Mutations in a nanobody directed at a lactoylglutathione lyase family enzyme

An aspartate on a helix, flanked by small and aliphatic side chains, marked the site on the target, a catechol 2,3-dioxygenase-like lactoylglutathione lyase family enzyme. All structures and binding outcomes described here were computed predictions, and none was measured.

Target sequence: MIDHLDHLVLTTADEAACIDFYTRVLGMRLESFGAGRSAFVFGAQKINLHVRGREFEPKAHLPVPGALDLCFIASVPLEDFIRHAEACGQRIIEGPVLRTGAAFRIRSVYLRDPDLNLIEVSERAEA

Starting nanobody sequence: DVQLQASGGGSVQAGGSLRLSCVASQNLNRFSVLGWYRQVPGSQRERVALIVKDVTLYAGSVEGRFTISRDNAKNSIYLQMNNLKPEDSAVYYCRAYRFRSYWGQGTQVTVSS

The predicted pose of the binder on its target:
Amino acid sequence: MIDHLDHLVLTTADEAACIDFYTRVLGMRLESFGAGRSAFVFGAQKINLHVRGREFEPKAHLPVPGALDLCFIASVPLEDFIRHAEACGQRIIEGPVLRTGAAFRIRSVYLRDPDLNLIEVSERAEA
Amino acid sequence: DVQLQASGGGSVQAGGSLRLSCVASQNLNRFSVLGWYRQVPGSQRERVALIVKDVTLYAGSVEGRFTISRDNAKNSIYLQMNNLKPEDSAVYYCRAYRFRSYWGQGTQVTVSS
């Protein structure tokens, strides 16, 4: 019955830092919608943003900042992403390493967002 | 290194308007997120409005009444507050973010019924 994941929700303890990371470092587009709501848009997907203590209802049972472990496929070569992230002051905490993606093998690096969510950024490993 | 100077607060009757200003000591294009926050005693600071490039965000409680804007030539961020309500009374702080937050000193807004 389910075709695909449409979106997920990120709950942040620091809205400005979170926006900075997902827009400047990851290159997503910030969009506003509804009354006071926002999302990060990339490709055909989005991440809706909640601020801890001001979440919109209905919400996750335990919307804990830092609880996410996400993998994104880069639209640029991984080395270009690494160079960009380091120029933005981000620390690569692991990788490049090979991993098994949903559709293919991937080459990944890992970093932390401002809420210490684990963020994996990857490219397809084989041409 | 970065200084923000907020001004424009004051006392006003409900339904009135005020315009807050915040002057930065550096070019606003250096910052990825600019905004206004407010705080009443005993509460956490809450976000009122943000600017991120050409996108603006507002708290639901002020949407349609408040407008955030910037003037890069004057290194200034503004908050136009219309149709003010007593619940808008607070100390208003401007914020600029790049790698860390820089905060203005605050300006008091008092709205009487």
């Amino acid at each position: 019955m389910i075709d695909h994941l449409d979106h997920l929700v990120l709950t942040t303890a620091d809205e400005a830092a979170c926006i900075d990371f997902y827009t400047r470092v990851l290159g997503m587009r910030l969009e506003s919608f509804g009354a006071g709501r926002s999302a990060f848009v990339f490709g055909a997907q989005k991440i809706n943003l909640h601020v801890r203590g001001r979440e919109f209802e209905p919400k996750a049972h335990l919307p804990v900042p830092g609880a996410l472990d996400l993998c994104f496929i880069a639209s640029v070569p991984l080395e270009d992403f690494i160079r960009h992230a380091e120029a933005c002051g981000q620390r690569i905490i692991e990788g490049p390493v090979l991993r098994t993606g949903a559709a293919f093998r991937i080459r990944s690096v890992y970093l932390r967002d401002p809420d210490l969510n684990l963020i994996e950024v990857s490219e397809r490993a084989e041409a | 290194d970065v200084q923000l100077q907020a001004s424009g607060g004051g006392s006003v009757q409900a339904g009135g308007s005020l315009r807050l200003s915040c002057v930065a000591s550096q070019n606003l294009n250096r910052f990825s997120v600019l905004g206004w926050y407010r705080q009443v005693p005993g509460s956490q600071r809450e976000r009122v409005a943000l600017i991120v490039k050409d996108v603006t965000l507002y708290a639901g409680s002020v949407e349609g009444r408040f407008t955030i804007s910037r003037d890069n030539a004057k290194n200034s961020i503004y908050l136009q507050m219309n149709n003010l309500k007593p619940e808008d009374s607070a100390v208003y702080y401007c914020r600029a973010y790049r790698f860390r937050s820089y905060w203005g000193q605050g300006t008091q807004v008092t709205v009487s019924s």

Residues were numbered sequentially along each chain, without an antibody numbering scheme. The aspartate, target Asp20, shared its helix with Glu15, Ala16, Ala17 and Ile19, while Leu30 lay on a nearby strand. The nanobody contacted this surface through its three complementarity-determining regions (CDRs) and part of its framework. Each round mutated the current lead, initially the starting design, and was compared with it.

Round 1 put glutamate in place of Leu50 and isoleucine in place of Tyr58, both in CDR2, and the target was predicted to be held far more weakly. Leu50 had packed against target Glu15, whereas Tyr58 had only grazed target Gly36. The variant had no reliable docked position. A carboxylate beside Glu15 could have been repelled, although the mutations were not tested separately.

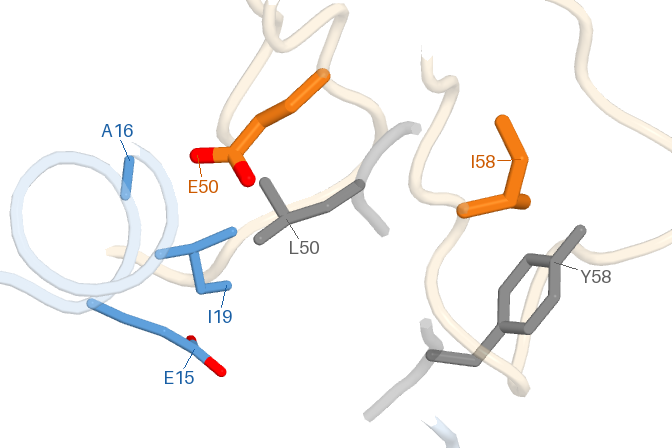
Glutamate in place of Leu50 and isoleucine in place of Tyr58 near target Glu15, Ala16 and Ile19, with old side chains gray, new ones orange and target residues blue. These views use one predicted model apiece and draw its polar contacts as dashes; a bond that most other predictions lack is treated as absent in the text.

In round 2, methionine in place of Val52 (CDR2) and tryptophan in place of Arg95 (CDR3) gave a nanobody expected to bind much worse. Val52 had rested on target Ile19 and Leu30, and Arg95 had formed a salt bridge with target Asp14. No dependable complex emerged. A longer side chain on the hydrophobic patch, or a bulky ring replacing the charge, may have spoiled the fit.

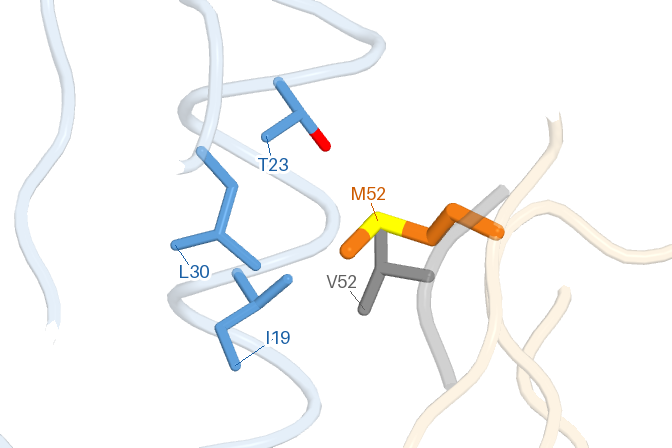
Methionine in place of Val52, with target Ile19, Thr23 and Leu30.

Round 3 combined asparagine in place of Val33 (CDR1) with aspartate in place of Tyr97 and tyrosine in place of Phe99 (both CDR3), and modelling suggested greatly hindered recognition. Val33 had covered target Ala16 and Ile19, Tyr97 had lain across Ala16, Ala17 and Asp20, and Phe99 had been peripheral. The variant could not be placed with confidence, plausibly because polar groups now faced nonpolar surface and an acid approached Asp20.

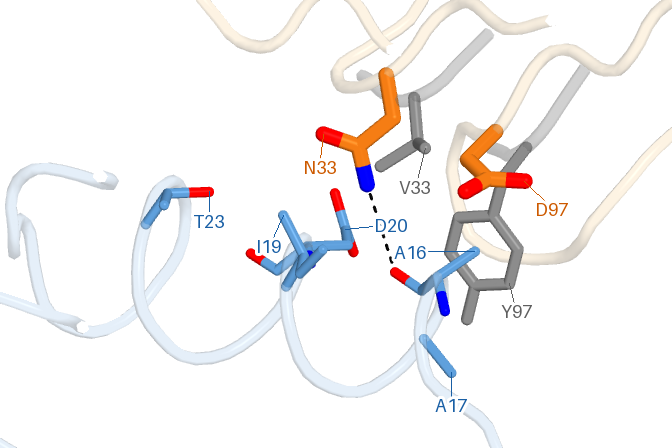
Asparagine in place of Val33 and aspartate in place of Tyr97, with target Ala16, Ala17, Ile19 and Asp20.

With arginine in place of Tyr97 and valine in place of Phe99 in round 4, the modelled complex seemed more loosely bound. Arg97 still reached target Ala16 and Ala17 but missed Asp20, despite its complementary charge. Val99 skimmed target Arg24, and framework Glu46 stopped packing on target Arg54. A flat ring perhaps covered the helix better than a flexible chain.

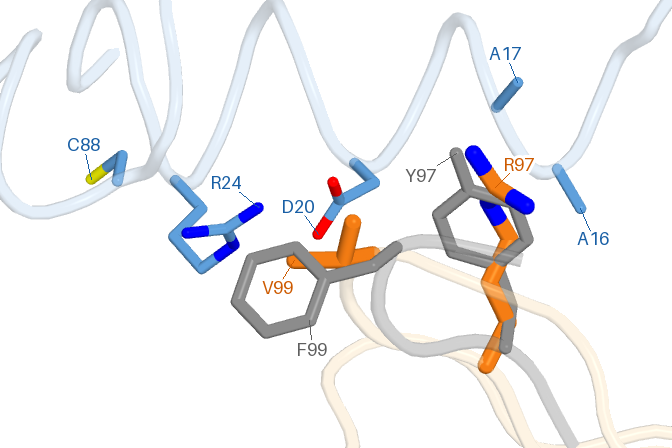
Arginine in place of Tyr97 and valine in place of Phe99, with target Ala16, Ala17, Asp20 and Arg24.

The round 5 variant, with alanine in place of Ser32 (CDR1), arginine in place of Thr56 (CDR2) and methionine in place of Phe99, was predicted to bind about as well as the current lead. Ala32 still packed on target Asp20 but lacked the serine's hydrogen bond, while the Met99 backbone gained one to that aspartate, possibly in compensation. Arg56 remained marginal, as the threonine had been. The starting design stayed the lead.

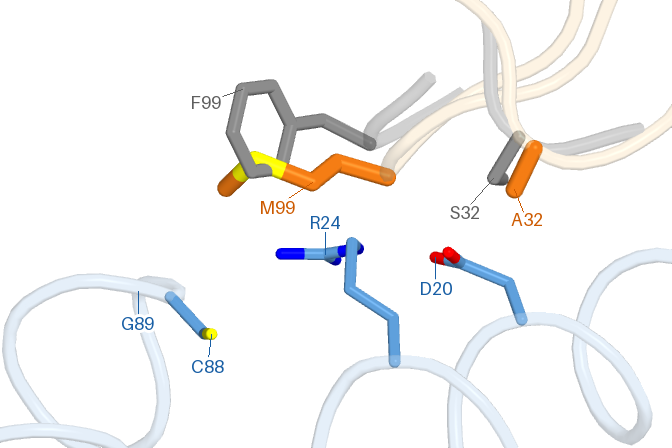
Methionine in place of Phe99 and alanine in place of Ser32, with target Asp20, Arg24, Cys88 and Gly89.

Round 6 introduced isoleucine in place of Leu50, arginine in place of Leu57 (CDR2) and phenylalanine in place of Tyr97, and the computed hold on the target was far weaker. Leu57 had packed against target Leu30, Ser32 and Ser38. No trustworthy arrangement was found, so the effect of a long, charged residue on those strands could not be separated from altered branching at position 50 or the missing hydroxyl at 97.

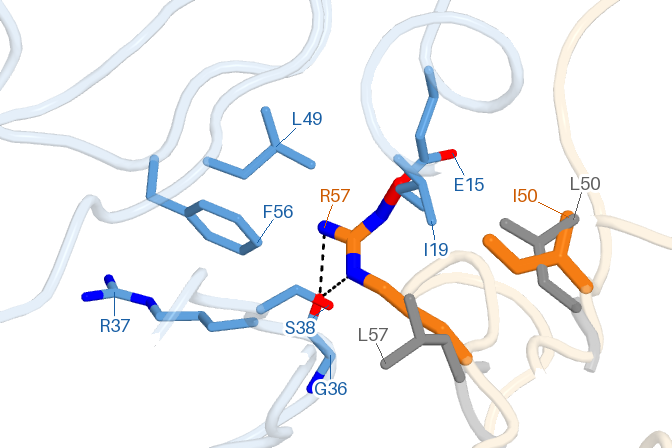
Arginine in place of Leu57 and isoleucine in place of Leu50, with target Glu15, Ile19, Arg37 and Ser38.

In round 7, tryptophan in place of Leu50, phenylalanine in place of Leu57 and leucine in place of Phe99 made predicted binding much worse. Docking was again too uncertain to assign contacts. Both original leucines had already sat against the target, so aromatic replacements may have lacked room.

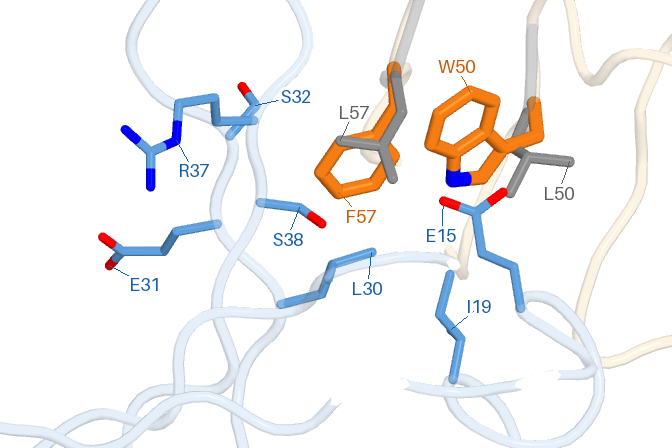
Phenylalanine in place of Leu57 and tryptophan in place of Leu50, superimposed on the earlier design's pose, with target Glu15, Ile19, Leu30 and Ser38.

Round 8 paired threonine in place of Val33 with leucine in place of Thr56, and the model suggested severely impaired recognition, with no credible binding geometry. Threonine resembles valine in shape but would bring a hydroxyl toward target Ala16 and Ile19. Because Thr56 had hardly met the target, position 33 was the likelier cause.

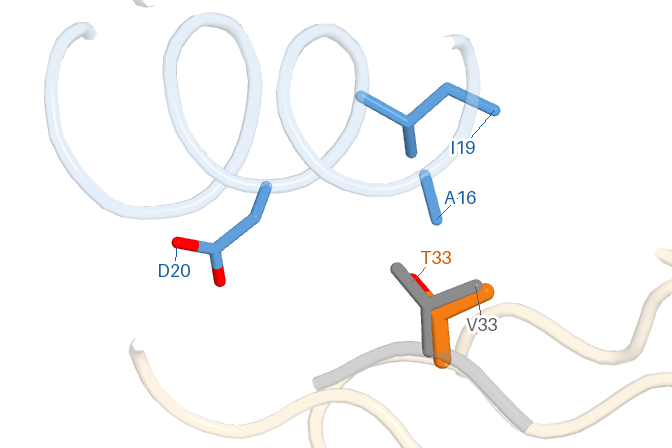
Threonine in place of Val33, with target Ala16, Ile19 and Asp20.

With glutamine in place of Leu57, aspartate in place of Tyr58 and alanine in place of Arg95 in round 9, the computed complex seemed about as tightly bound. Gln57 packed on target Leu30 and hydrogen-bonded to the backbone there and at target Ser32, and to that serine's side chain. Asp58 stayed peripheral. The salt bridge to target Asp14 and some packing elsewhere disappeared, while framework Tyr37 and Gln44 gained hydrogen bonds. Gains and losses apparently balanced, and the mutations were not retained.

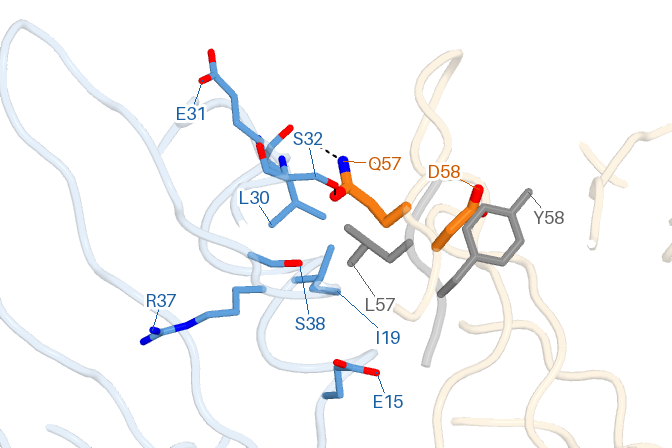
Glutamine in place of Leu57 and aspartate in place of Tyr58, with target Leu30, Glu31, Ser32 and Ser38.

The round 10 variant carried glutamate in place of Asp54 (CDR2) and glycine in place of Ser101 (CDR3), and was predicted to bind more avidly than the current lead. Neither position made a stable contact with the target before or after, so the contacts left the gain unexplained. This variant became the lead.

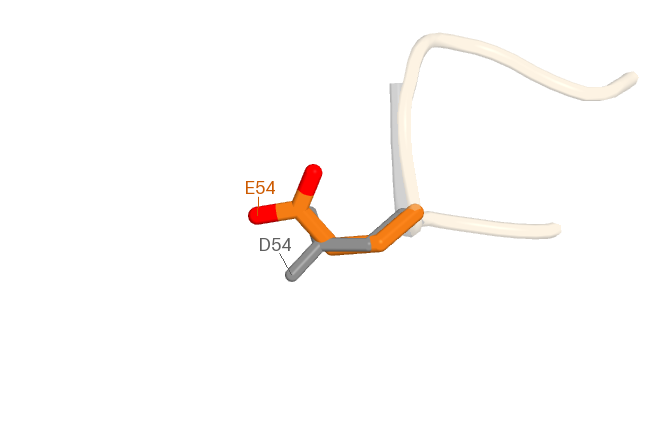
Glutamate in place of Asp54, with no target residue near enough to be drawn.

In round 11, with arginine in place of Tyr58, the target was expected to be held about equally tightly. Like the tyrosine, the arginine only brushed target Gly36. Framework Gln44 gained hydrogen bonds to target Arg52 and Arg54, and framework Arg47 to the Gly36 backbone, without evident benefit. The lead kept its tyrosine.

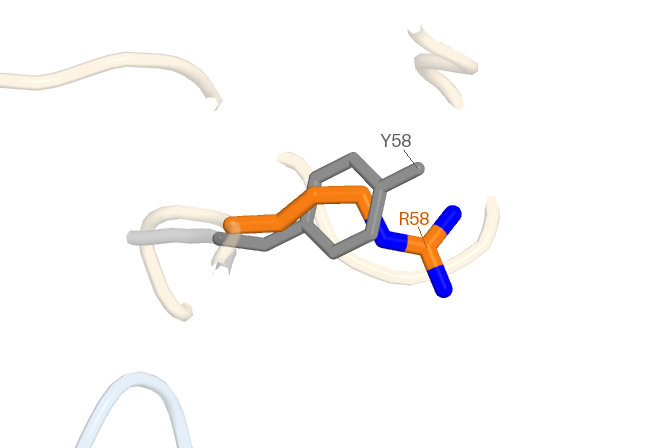
Arginine in place of Tyr58, with no target residue close enough to appear.

In round 12, threonine in place of the nanobody's Ser32 made predicted binding better. Thr32 preserved both the hydrogen bond and the packing with target Asp20. In CDR3, the Phe99 backbone now also bonded to Asp20, and Arg98 packed on target Arg24 despite their like charges. The added methyl group may have steadied the loops around the aspartate. The mutation was carried forward.

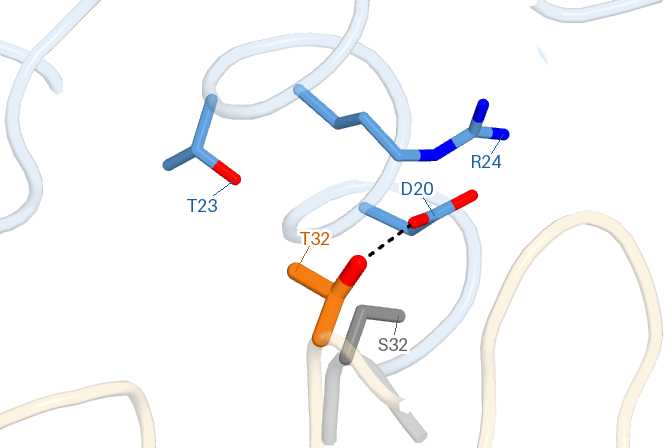
Threonine in place of Ser32, with target Asp20, Thr23 and Arg24.

Round 13 tested asparagine in place of Thr32 with isoleucine in place of Val33, and modelling suggested poorer recognition. Asn32 kept the hydrogen bond to target Asp20 but no longer packed on it, while Ile33 extended from target Ala16 and Ile19 to Asp20. Arg95 lost its salt bridge and Leu50 its contact with target Glu15, suggesting that the larger pair had shifted the nanobody.

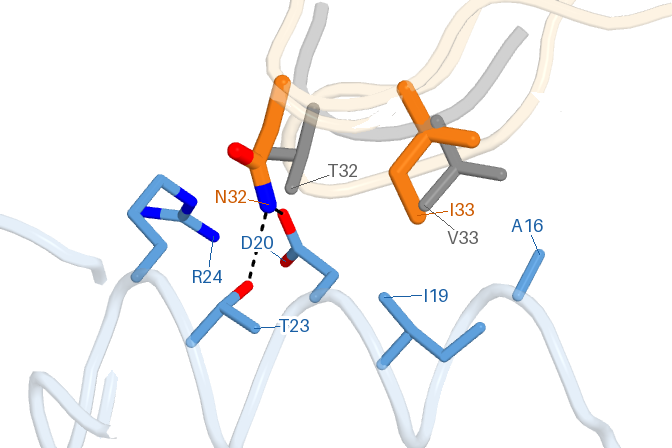
Isoleucine in place of Val33 and asparagine in place of Thr32, with target Ala16, Ile19, Asp20 and Thr23.

With tyrosine in place of Thr32, serine in place of Tyr58 and tryptophan in place of Arg98 in round 14, the predicted complex seemed far more loosely bound. Tyr32 spread over target Asp20, Thr23 and Arg24 but hydrogen-bonded to Thr23 instead of Asp20, and the Phe99 backbone also released Asp20. Trp98 packed on Arg24, and Ser58 remained marginal. Broader coverage apparently could not replace the bonds to the aspartate.

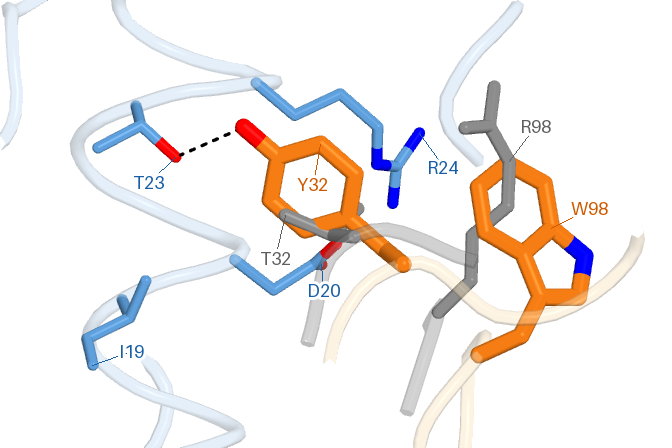
Tyrosine in place of Thr32 and tryptophan in place of Arg98, with target Asp20, Thr23 and Arg24.

The round 15 variant, bearing tyrosine in place of Val52, proline in place of Val55 (CDR2) and alanine in place of Tyr97, was expected to bind much less avidly than the current lead. Tyr52 added target Thr23 to the valine's contacts, but Pro55 largely withdrew from target Leu30, and Ala97 retained Ala16 while losing Ala17 and Asp20. Thinner packing on both strand and helix probably outweighed the addition.

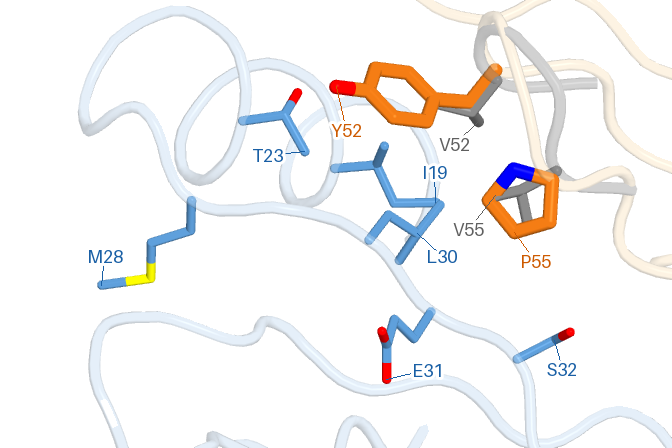
Tyrosine in place of Val52 and proline in place of Val55, with target Ile19, Thr23, Leu30 and Ser32.

Round 16 placed glycine in place of Lys53 (CDR2), leucine in place of Thr56 and asparagine in place of Phe99, and the target was predicted to be held more tightly. Position 53 made no lasting contact either way, and position 56 still just grazed target Ser32. Asn99 kept the backbone bond to target Asp20 but gave up the phenylalanine's packing on target Gly89. These contacts did not account for the improvement, and all three mutations passed into the lead together.

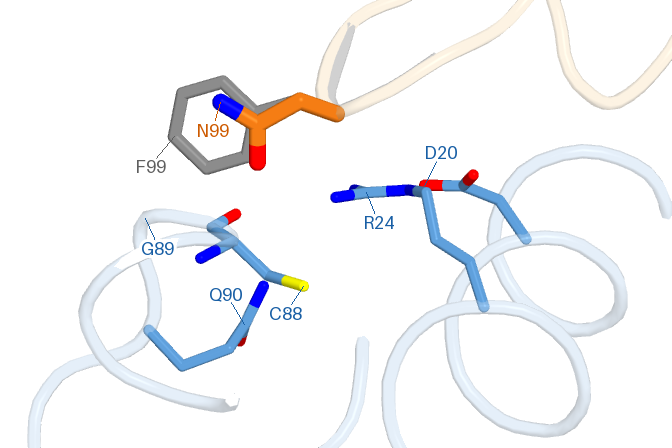
Asparagine in place of Phe99, with target Asp20, Arg24, Cys88, Gly89 and Gln90.

In round 17, alanine in place of Arg98 left predicted binding essentially unchanged. The mutation removed a like-charge pairing with target Arg24 but also the packing against it, and Leu50 lost contact with target Glu15. Relieved repulsion may have offset the lost packing. The lead kept Arg98.

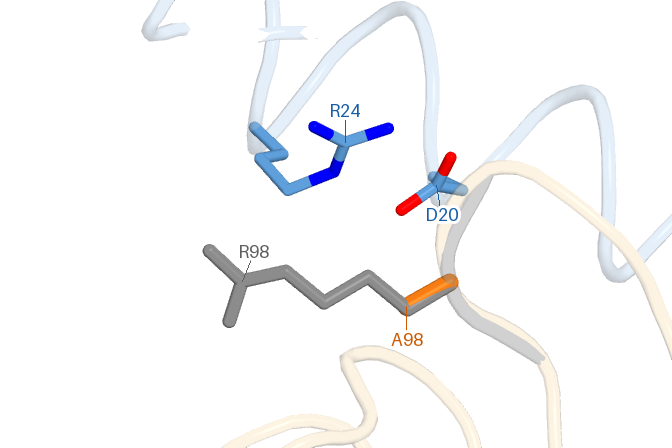
Alanine in place of Arg98, with target Asp20 and Arg24.

The best design overall came from round 16. It differed from the start by Thr32, Gly53, Glu54, Leu56, Asn99 and Gly101, had a confidently modelled interface, and was predicted to bind far better.

Final nanobody sequence: DVQLQASGGGSVQAGGSLRLSCVASQNLNRFTVLGWYRQVPGSQRERVALIVGEVLLYAGSVEGRFTISRDNAKNSIYLQMNNLKPEDSAVYYCRAYRNRGYWGQGTQVTVSS

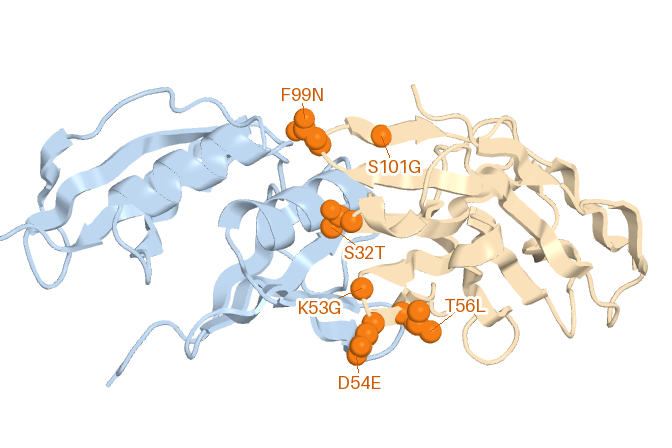
The whole final complex, with the target pale blue, the nanobody pale orange and side chains that differ from the start as orange spheres.

Overall, the predictions favored a binder that engaged target Asp20 through a small hydroxyl-bearing residue at position 32, with threonine preferred to serine, and through the backbone at position 99, which needed no aromatic side chain. They favored compact aliphatic packing, with Val33 on target Ala16 and Ile19, Val52 and Val55 around target Leu30, and Leu50 against target Glu15, together with Tyr97 across the helix. Position 57 accommodated leucine or, among other mutations, a glutamine that bonded to the strand. Salt bridges ran from nanobody Glu46, Arg47 and Arg95 to target Arg54, Glu15 and Asp14, respectively, although the last was dispensable in one combination. Positions 58 and 98 each accepted a substitution with little effect.

The predictions disfavored variants with polar residues at binder position 33, larger side chains at 32 or 52, arginine or phenylalanine at 57, or any tested replacement of Leu50 or Tyr97, although each of these came with other mutations. The designs they favored left the central packing intact, refined the contact with Asp20 and otherwise varied the margins of the interface.